Q: A leucine on one of the target's helices lies among several binder side chains in the starting model. The target is a CBS domain-containing protein from Pseudomonadota, possibly just one domain of it, and the binder is an 87-residue minibinder.

Target: MTSNYHPLPAQNLTGTVRIFQAPAPEHVVLESPALDVMTNFRQVNAAITAPNVAMELANAYMMQHGVRSLFVVNQDHTLIGLITASDILGEKPLRFIQERRVKHNEILVSDIMTPLNNLEAIAIEEVARAKVGDVVSSLRESGRQHALVIEKGVNDIPPTICGIFSLTQIEKQLGTTIIPTEVAKTFAEIEARLAAS

Starting binder: MRRRYSREERRLLRRLYRAFRRYGRRIYDPYRRQPFDTAWDELAYILALLADPGLPDAYEKFQEIKRLARRYGEEYIDEILDFIRSL

In silico complex, binder last:
């Protein structure tokens, strides 16, 4: 059978070869539109996990991929919760171990996650009118590291999470502020000593 | 019987002790890039690793000292340090 397609010529890779990396997000100011600091799930896939994944594996996934949150979905890909680095690296696992008498490596994502009925989100229409400063104020007032963004359903289309704000990402796009350098250096030194052990 | 800690676990406890001594009562750093948001979260994480079913009441002790530290502020830092040393 004659094919209309032909193999492309290929070449061996020699010397130094780089992998393209997308440019860092642009710098913003507090008066910039809030959308400029939203991670848009129409452009970037949300990081996801399953409820029966080991918590330690979810943490490793977050560290490996440079994310601080995972959406927890069931087999039909509907949202059932959110698990964050703060959930895993805070007091929830300690409380869970004492209450359930299990080992740290036996804890599942579903044991630590924030379930859907405890999640809050900002309507995309509010985000569209907001500034970066408004989002920062919301995150600091609530004490949260993340804020979800939701599109209302239309007719038979269910409500959909369309974006997320990360305080850490927003602060990077604003540039470093007045945080004392000694605090940052001290924690960096602690991390370096752990890595060297 | 008193709990024995591995070499790595003792290193973690010494790091935690130093972090609390320096920053434990006033850690409000929203720009931290470390895995932990506060020294309290680091204490809870280390306790969770050490608490593997054989360290009873670790969470209750954590909650008690956290509540007292919140009530008494800076003057309670020595009790927090003594608690960490006792682990």
């Amino acid at each position: 059978m004659t094919s209309n397609y032909h193999p492309l010529p290929a070449q061996n890779l020699t010397g130094t070869v780089r992998i393209f990396q997308a440019p860092a997000p642009e710098h913003v100011v507090l008066e910039s539109p809030a959308l400029d600091v939203m991670t848009n799930f129409r452009q970037v896939n949300a990081a996801i996990t399953a409820p029966n994944v080991a918590m330690e594996l979810a943490n490793a996934y977050m560290m490996q991929h440079g994310v601080r949150s995972l959406f927890v979905v069931n087999q039909d890909h509907t949202l059932i919760g959110l698990i964050t680095a703060s959930d895993i690296l805070g007091e929830k696992p300690l409380r869970f171990i004492q209450e359930r008498r299990v080992k740290h490596n036996e804890i599942l994502v579903s044991d630590i996650m924030t379930p859907l009925n405890n999640l809050e989100a900002i309507a995309i229409e509010e985000v569209a009118r907001a500034k970066v400063g408004d989002v920062v104020s919301s995150l600091r007032e609530s004490g949260r590291q993340h804020a979800l963004v939701i599109e209302k359903g239309v007719n038979d289309i269910p409500p959909t999470i369309c974006g997320i704000f990360s305080l850490t990402q927003i602060e990077k796009q604003l540039g470093t502020t007045i945080i004392p350098t000694e605090v940052a250096k001290t924690f960096a030194e602690i991390e370096a000593r752990l890595a060297a052990s | 019987m008193r709990r024995r800690y591995s070499r790595e676990e003792r290193r973690l406890l010494r790091r935690l002790y130093r972090a609390f001594r320096r920053y434990g009562r006033r850690i409000y750093d929203p720009y931290r890039r470390q895995p932990f948001d506060t020294a309290w979260d680091e204490l809870a994480y280390i306790l969770a690793l050490l608490a593997d079913p054989g360290l009873p009441d670790a969470y209750e002790k954590f909650q008690e000292i956290k509540r007292l530290a919140r009530r008494y502020g800076e003057e309670y830092i020595d009790e927090i340090l003594d608690f960490i040393r006792s682990l």

What surrounds that leucine?

A: It is target L94, met by binder L47, A48, Y59 and F62. Nearby, binder F36 and Y45 rest against target L89, while binder D37 and K66 form salt bridges with target R68 and E91. All structures and binding changes here are computed predictions, not observations.

Q: Each variant is compared with the parent, the best design so far. What does the swap A19K do?

A: It is predicted to diminish binding. A19, in the binder's first helix, has no stable contact with the target, and the lysine variant cannot be placed reliably, so contacts offer no explanation.

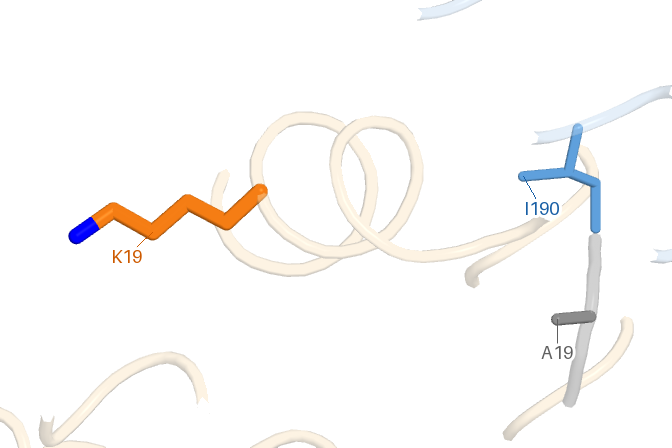
A19K near target I190, with the old side chain gray, the new one orange and target residues blue. These views use one predicted model apiece and draw its polar contacts as dashes; the text goes by what most predictions agree on, which may be fewer bonds.

Q: And L47V with A51L, in the second helix?

A: Predicted affinity decreases. In the parent, L47 lies against target L94, and A51 grazes L94 and I97. Valine may reach too little or leucine may crowd, but the variant's pose is uncertain and neither swap is isolated.

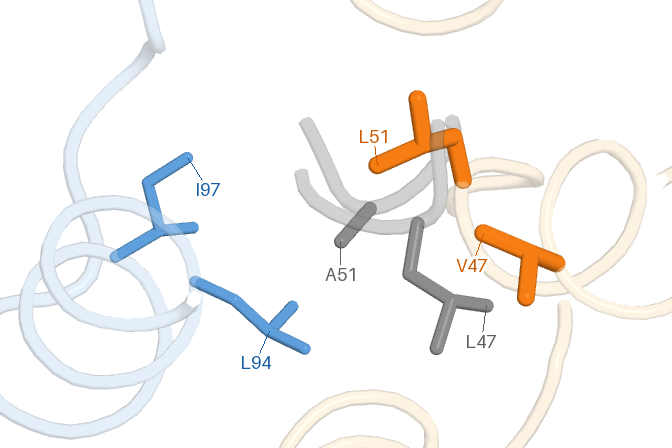
L47V and A51L beside target L94 and I97.

Q: What about A48F?

A: It comes out behind in the prediction. The alanine sits against target P93 and L94. A ring may be hard to accommodate in this parent, though no dependable pose shows that.

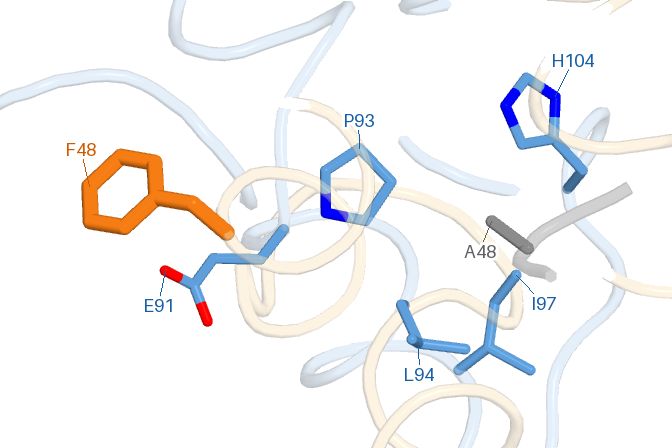
A48F near target P93, L94, I97 and H104.

Q: Q34Y together with A51L?

A: The pair is predicted to diminish binding. Binder loop residue Q34 has no lasting contact here, A51 has only light ones, and the new pose is unreliable. Both variants containing A51L lose ground, but it never appears alone.

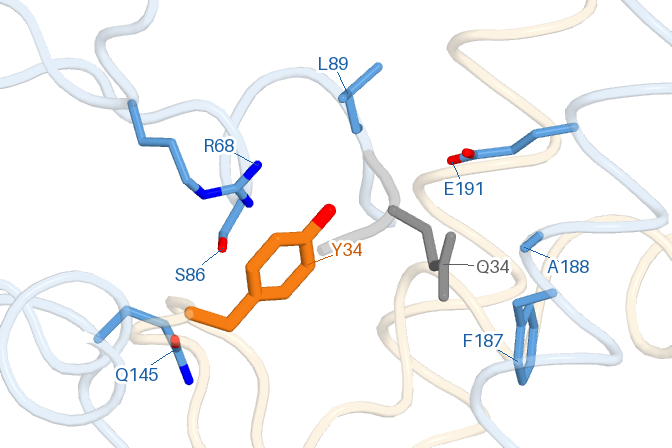
Q34Y near target R68, S86 and L89.

Q: How do Y23R and Q34E fare?

A: Predicted affinity falls. Y23, in the first helix, only brushes target T186 and F187, and Q34 holds nothing steadily. With the variant's placement unresolved, the effect of the new charges is unclear.

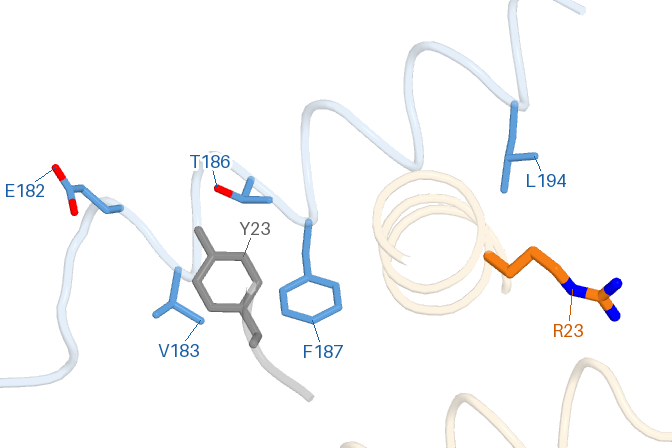
Y23R near target E182, T186 and F187.

Q: R22A with P35L?

A: Predicted binding is about unchanged, so the parent stays. First-helix R22 skims target T186, and loop residue P35 skims R68 and L89. Such marginal contacts may matter little, although this pose is also uncertain.

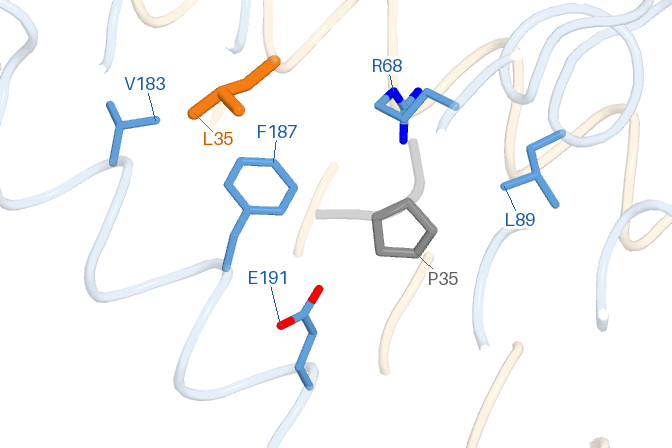
P35L near target R68, L89 and F187.

Q: What happens with Y31I and Y59T?

A: They come out behind in the prediction. First-helix Y31 makes no regular contact, but third-helix Y59 lies across target L94, R95 and Q98, with a backbone hydrogen bond to Q98. Threonine probably covers less of that surface, though the swaps are not separated and no trustworthy pose emerges.

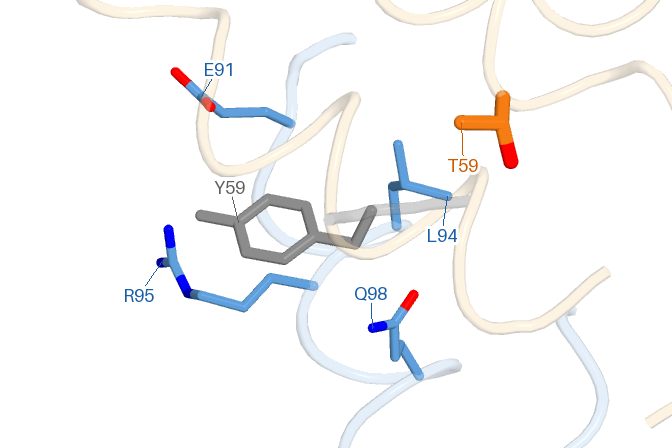
Y59T beside target E91, L94, R95 and Q98.

Q: And A44G?

A: Predicted affinity decreases. A44, in the second helix, touches target E91. Glycine removes that methyl group and tends to loosen helices, either of which could matter in this parent, but the variant has no reliable placement.

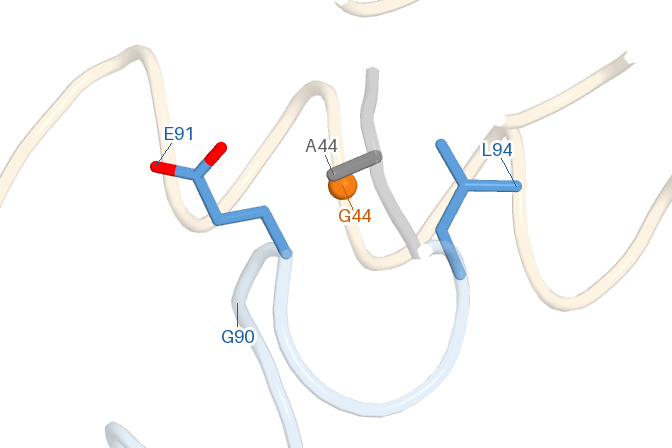
A44G beside target G90, E91 and L94.

Q: What do Y17R and P30L do?

A: They are predicted to boost binding, and this variant becomes the parent. Neither first-helix position contacts the target steadily, before or after. The binder shifts, however: its Q34 gains a hydrogen bond to target N59, its Q34 and D41 settle against L89, and its A48 leaves P93. Replacing a proline may relax the helix, but either swap could be responsible.

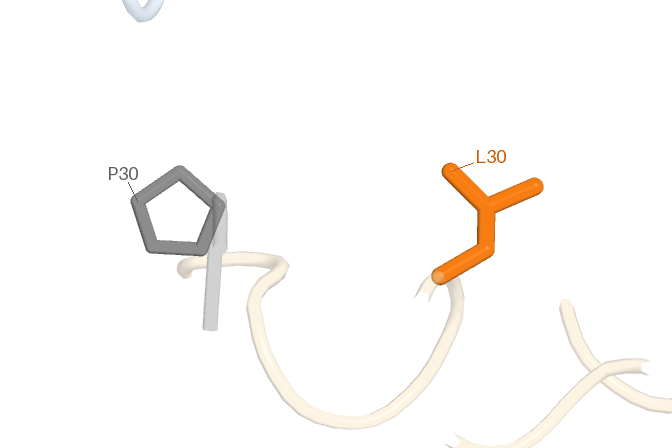
P30L, with no target residue close enough to draw.

Q: What about L30R at that same position?

A: It comes out ahead in the prediction and is carried forward. Where leucine had no steady partner, arginine forms a salt bridge with target E56 as the pose adjusts. Its long, positive side chain plausibly suits that acidic neighbor.

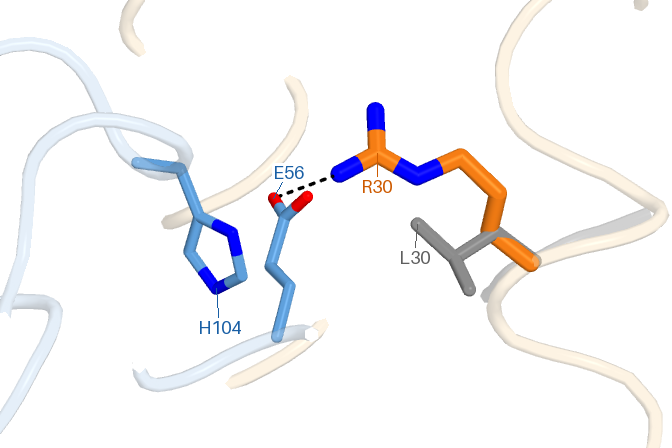
L30R with target E56 and H104.

Q: And A44G combined with A48F?

A: Predicted affinity increases, and both swaps join the parent. A48 touched only target L94, whereas F48 nestles among M55, P93, L94, I97 and H104, with a backbone hydrogen bond to H104. Position 44 gives up E91 and just grazes L89, G90 and L94. In the shifted pose, binder D41 hydrogen-bonds to target S86, binder Y45 and target L89 form a backbone-to-backbone hydrogen bond, and binder L49 loses H104.

Each swap alone lowered predicted affinity in the starting design. Glycine may let the helix sit so that the ring fits this largely hydrophobic patch, but the parent has also changed at positions 17 and 30, so their cooperation is only an inference.

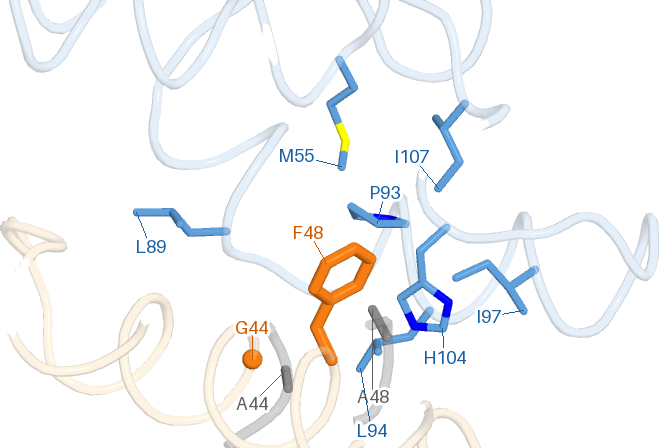
A44G and A48F with target M55, L89, P93, L94, I97 and H104.

Q: What does P53E do?

A: It is predicted to boost binding and is kept. Binder P53 touched target K103 at the start, but in this parent it has no steady partner, and neither does the glutamate. The pose moves, yet contacts do not explain the gain.

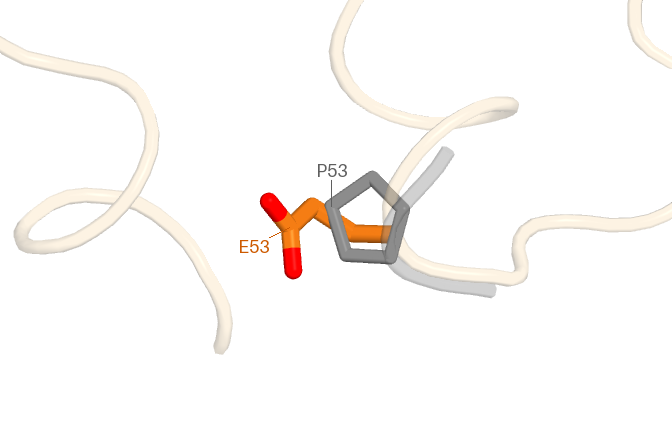
P53E, with no target residue within drawing range.

Q: Q34E with D52E?

A: Predicted affinity drops sharply. Binder Q34 hydrogen-bonded to target N59 and leaned on L89, while E34 only skims these and M63. Binder D52 rested on target H104, while the longer E52 approaches the negative E56. As the pose changes, binder F48 loses M55, although D37 picks up Q145. The lost hydrogen bond and charge repulsion are both plausible causes.

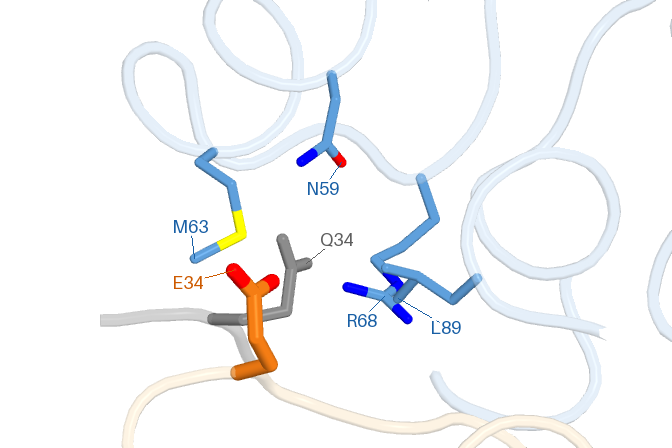
Q34E with target N59, M63, R68 and L89.

Q: How about L47F and I80V?

A: They come out behind in the prediction. The binder shifts, and F47 makes only glancing contact with target L94, where leucine sat snugly. Position 80, in the fourth helix, stays uninvolved. Leucine's shape may fit better, though I80V could affect the fold.

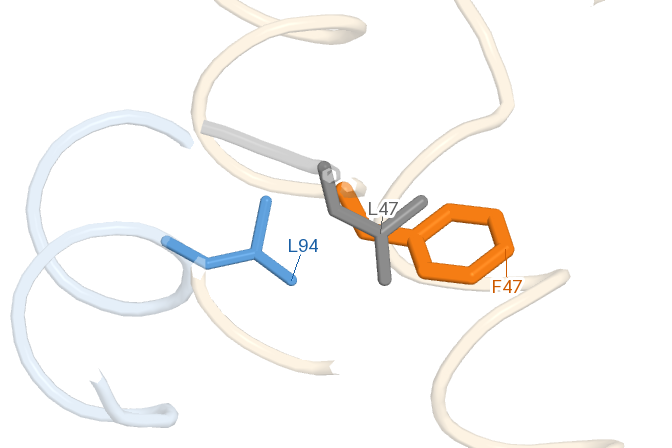
L47F beside target L94.

Q: And F62V with the binder's S86D?

A: The variant is predicted to diminish binding. Third-helix F62 covered target E91 and L94, which the smaller valine hardly reaches. The pose shifts, and binder A58 meets L94 as L47 loses it. Binder position 86, in a loop, has no steady contact either way, so lost ring packing seems the likelier cause.

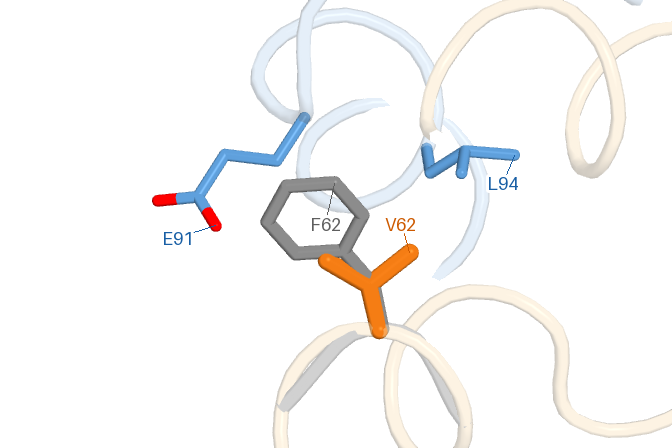
F62V beside target E91 and L94.

Q: Which design is best overall?

A: The one carrying Y17R, P30R, A44G, A48F and P53E. Its predicted binding is far better than the start's, and its interface is modelled with confidence.

Final binder: MRRRYSREERRLLRRLRRAFRRYGRRIYDRYRRQPFDTAWDELGYILFLLADEGLPDAYEKFQEIKRLARRYGEEYIDEILDFIRSL

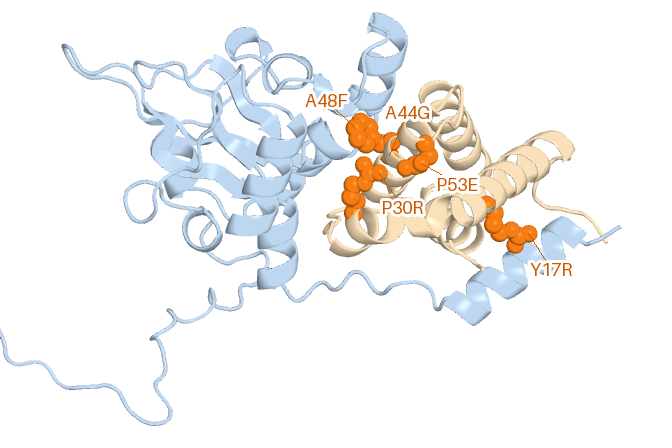
The final complex, with the target pale blue, the binder pale orange and side chains that differ from the start as orange spheres.

Q: What does this target want from a binder?

A: The predictions favor hydrophobic cover around target L94: leucine at binder position 47 and aromatic rings at 59 and 62. A phenylalanine at 48 extends that cover to M55, P93, I97 and H104, but it is favored only in the later background with G44. Binder F36 and Y45 cover target L89.

Around this core, the predictions favor matched polar partners: binder Q34 with target N59, D37 with R68 and T168, D41 with S86, E60 with Q98, and K66 with E91. Arginine is favored over leucine at binder position 30, although its bridge to E56 is not among the final model's contacts.

The things to avoid, judging from paired swaps, are shrinking the rings at 59 and 62, replacing L47 with valine or phenylalanine, adding bulk at 51, and putting glutamate at 34 and 52, where it can lose the bond to target N59 and bring negative charge close to target E56.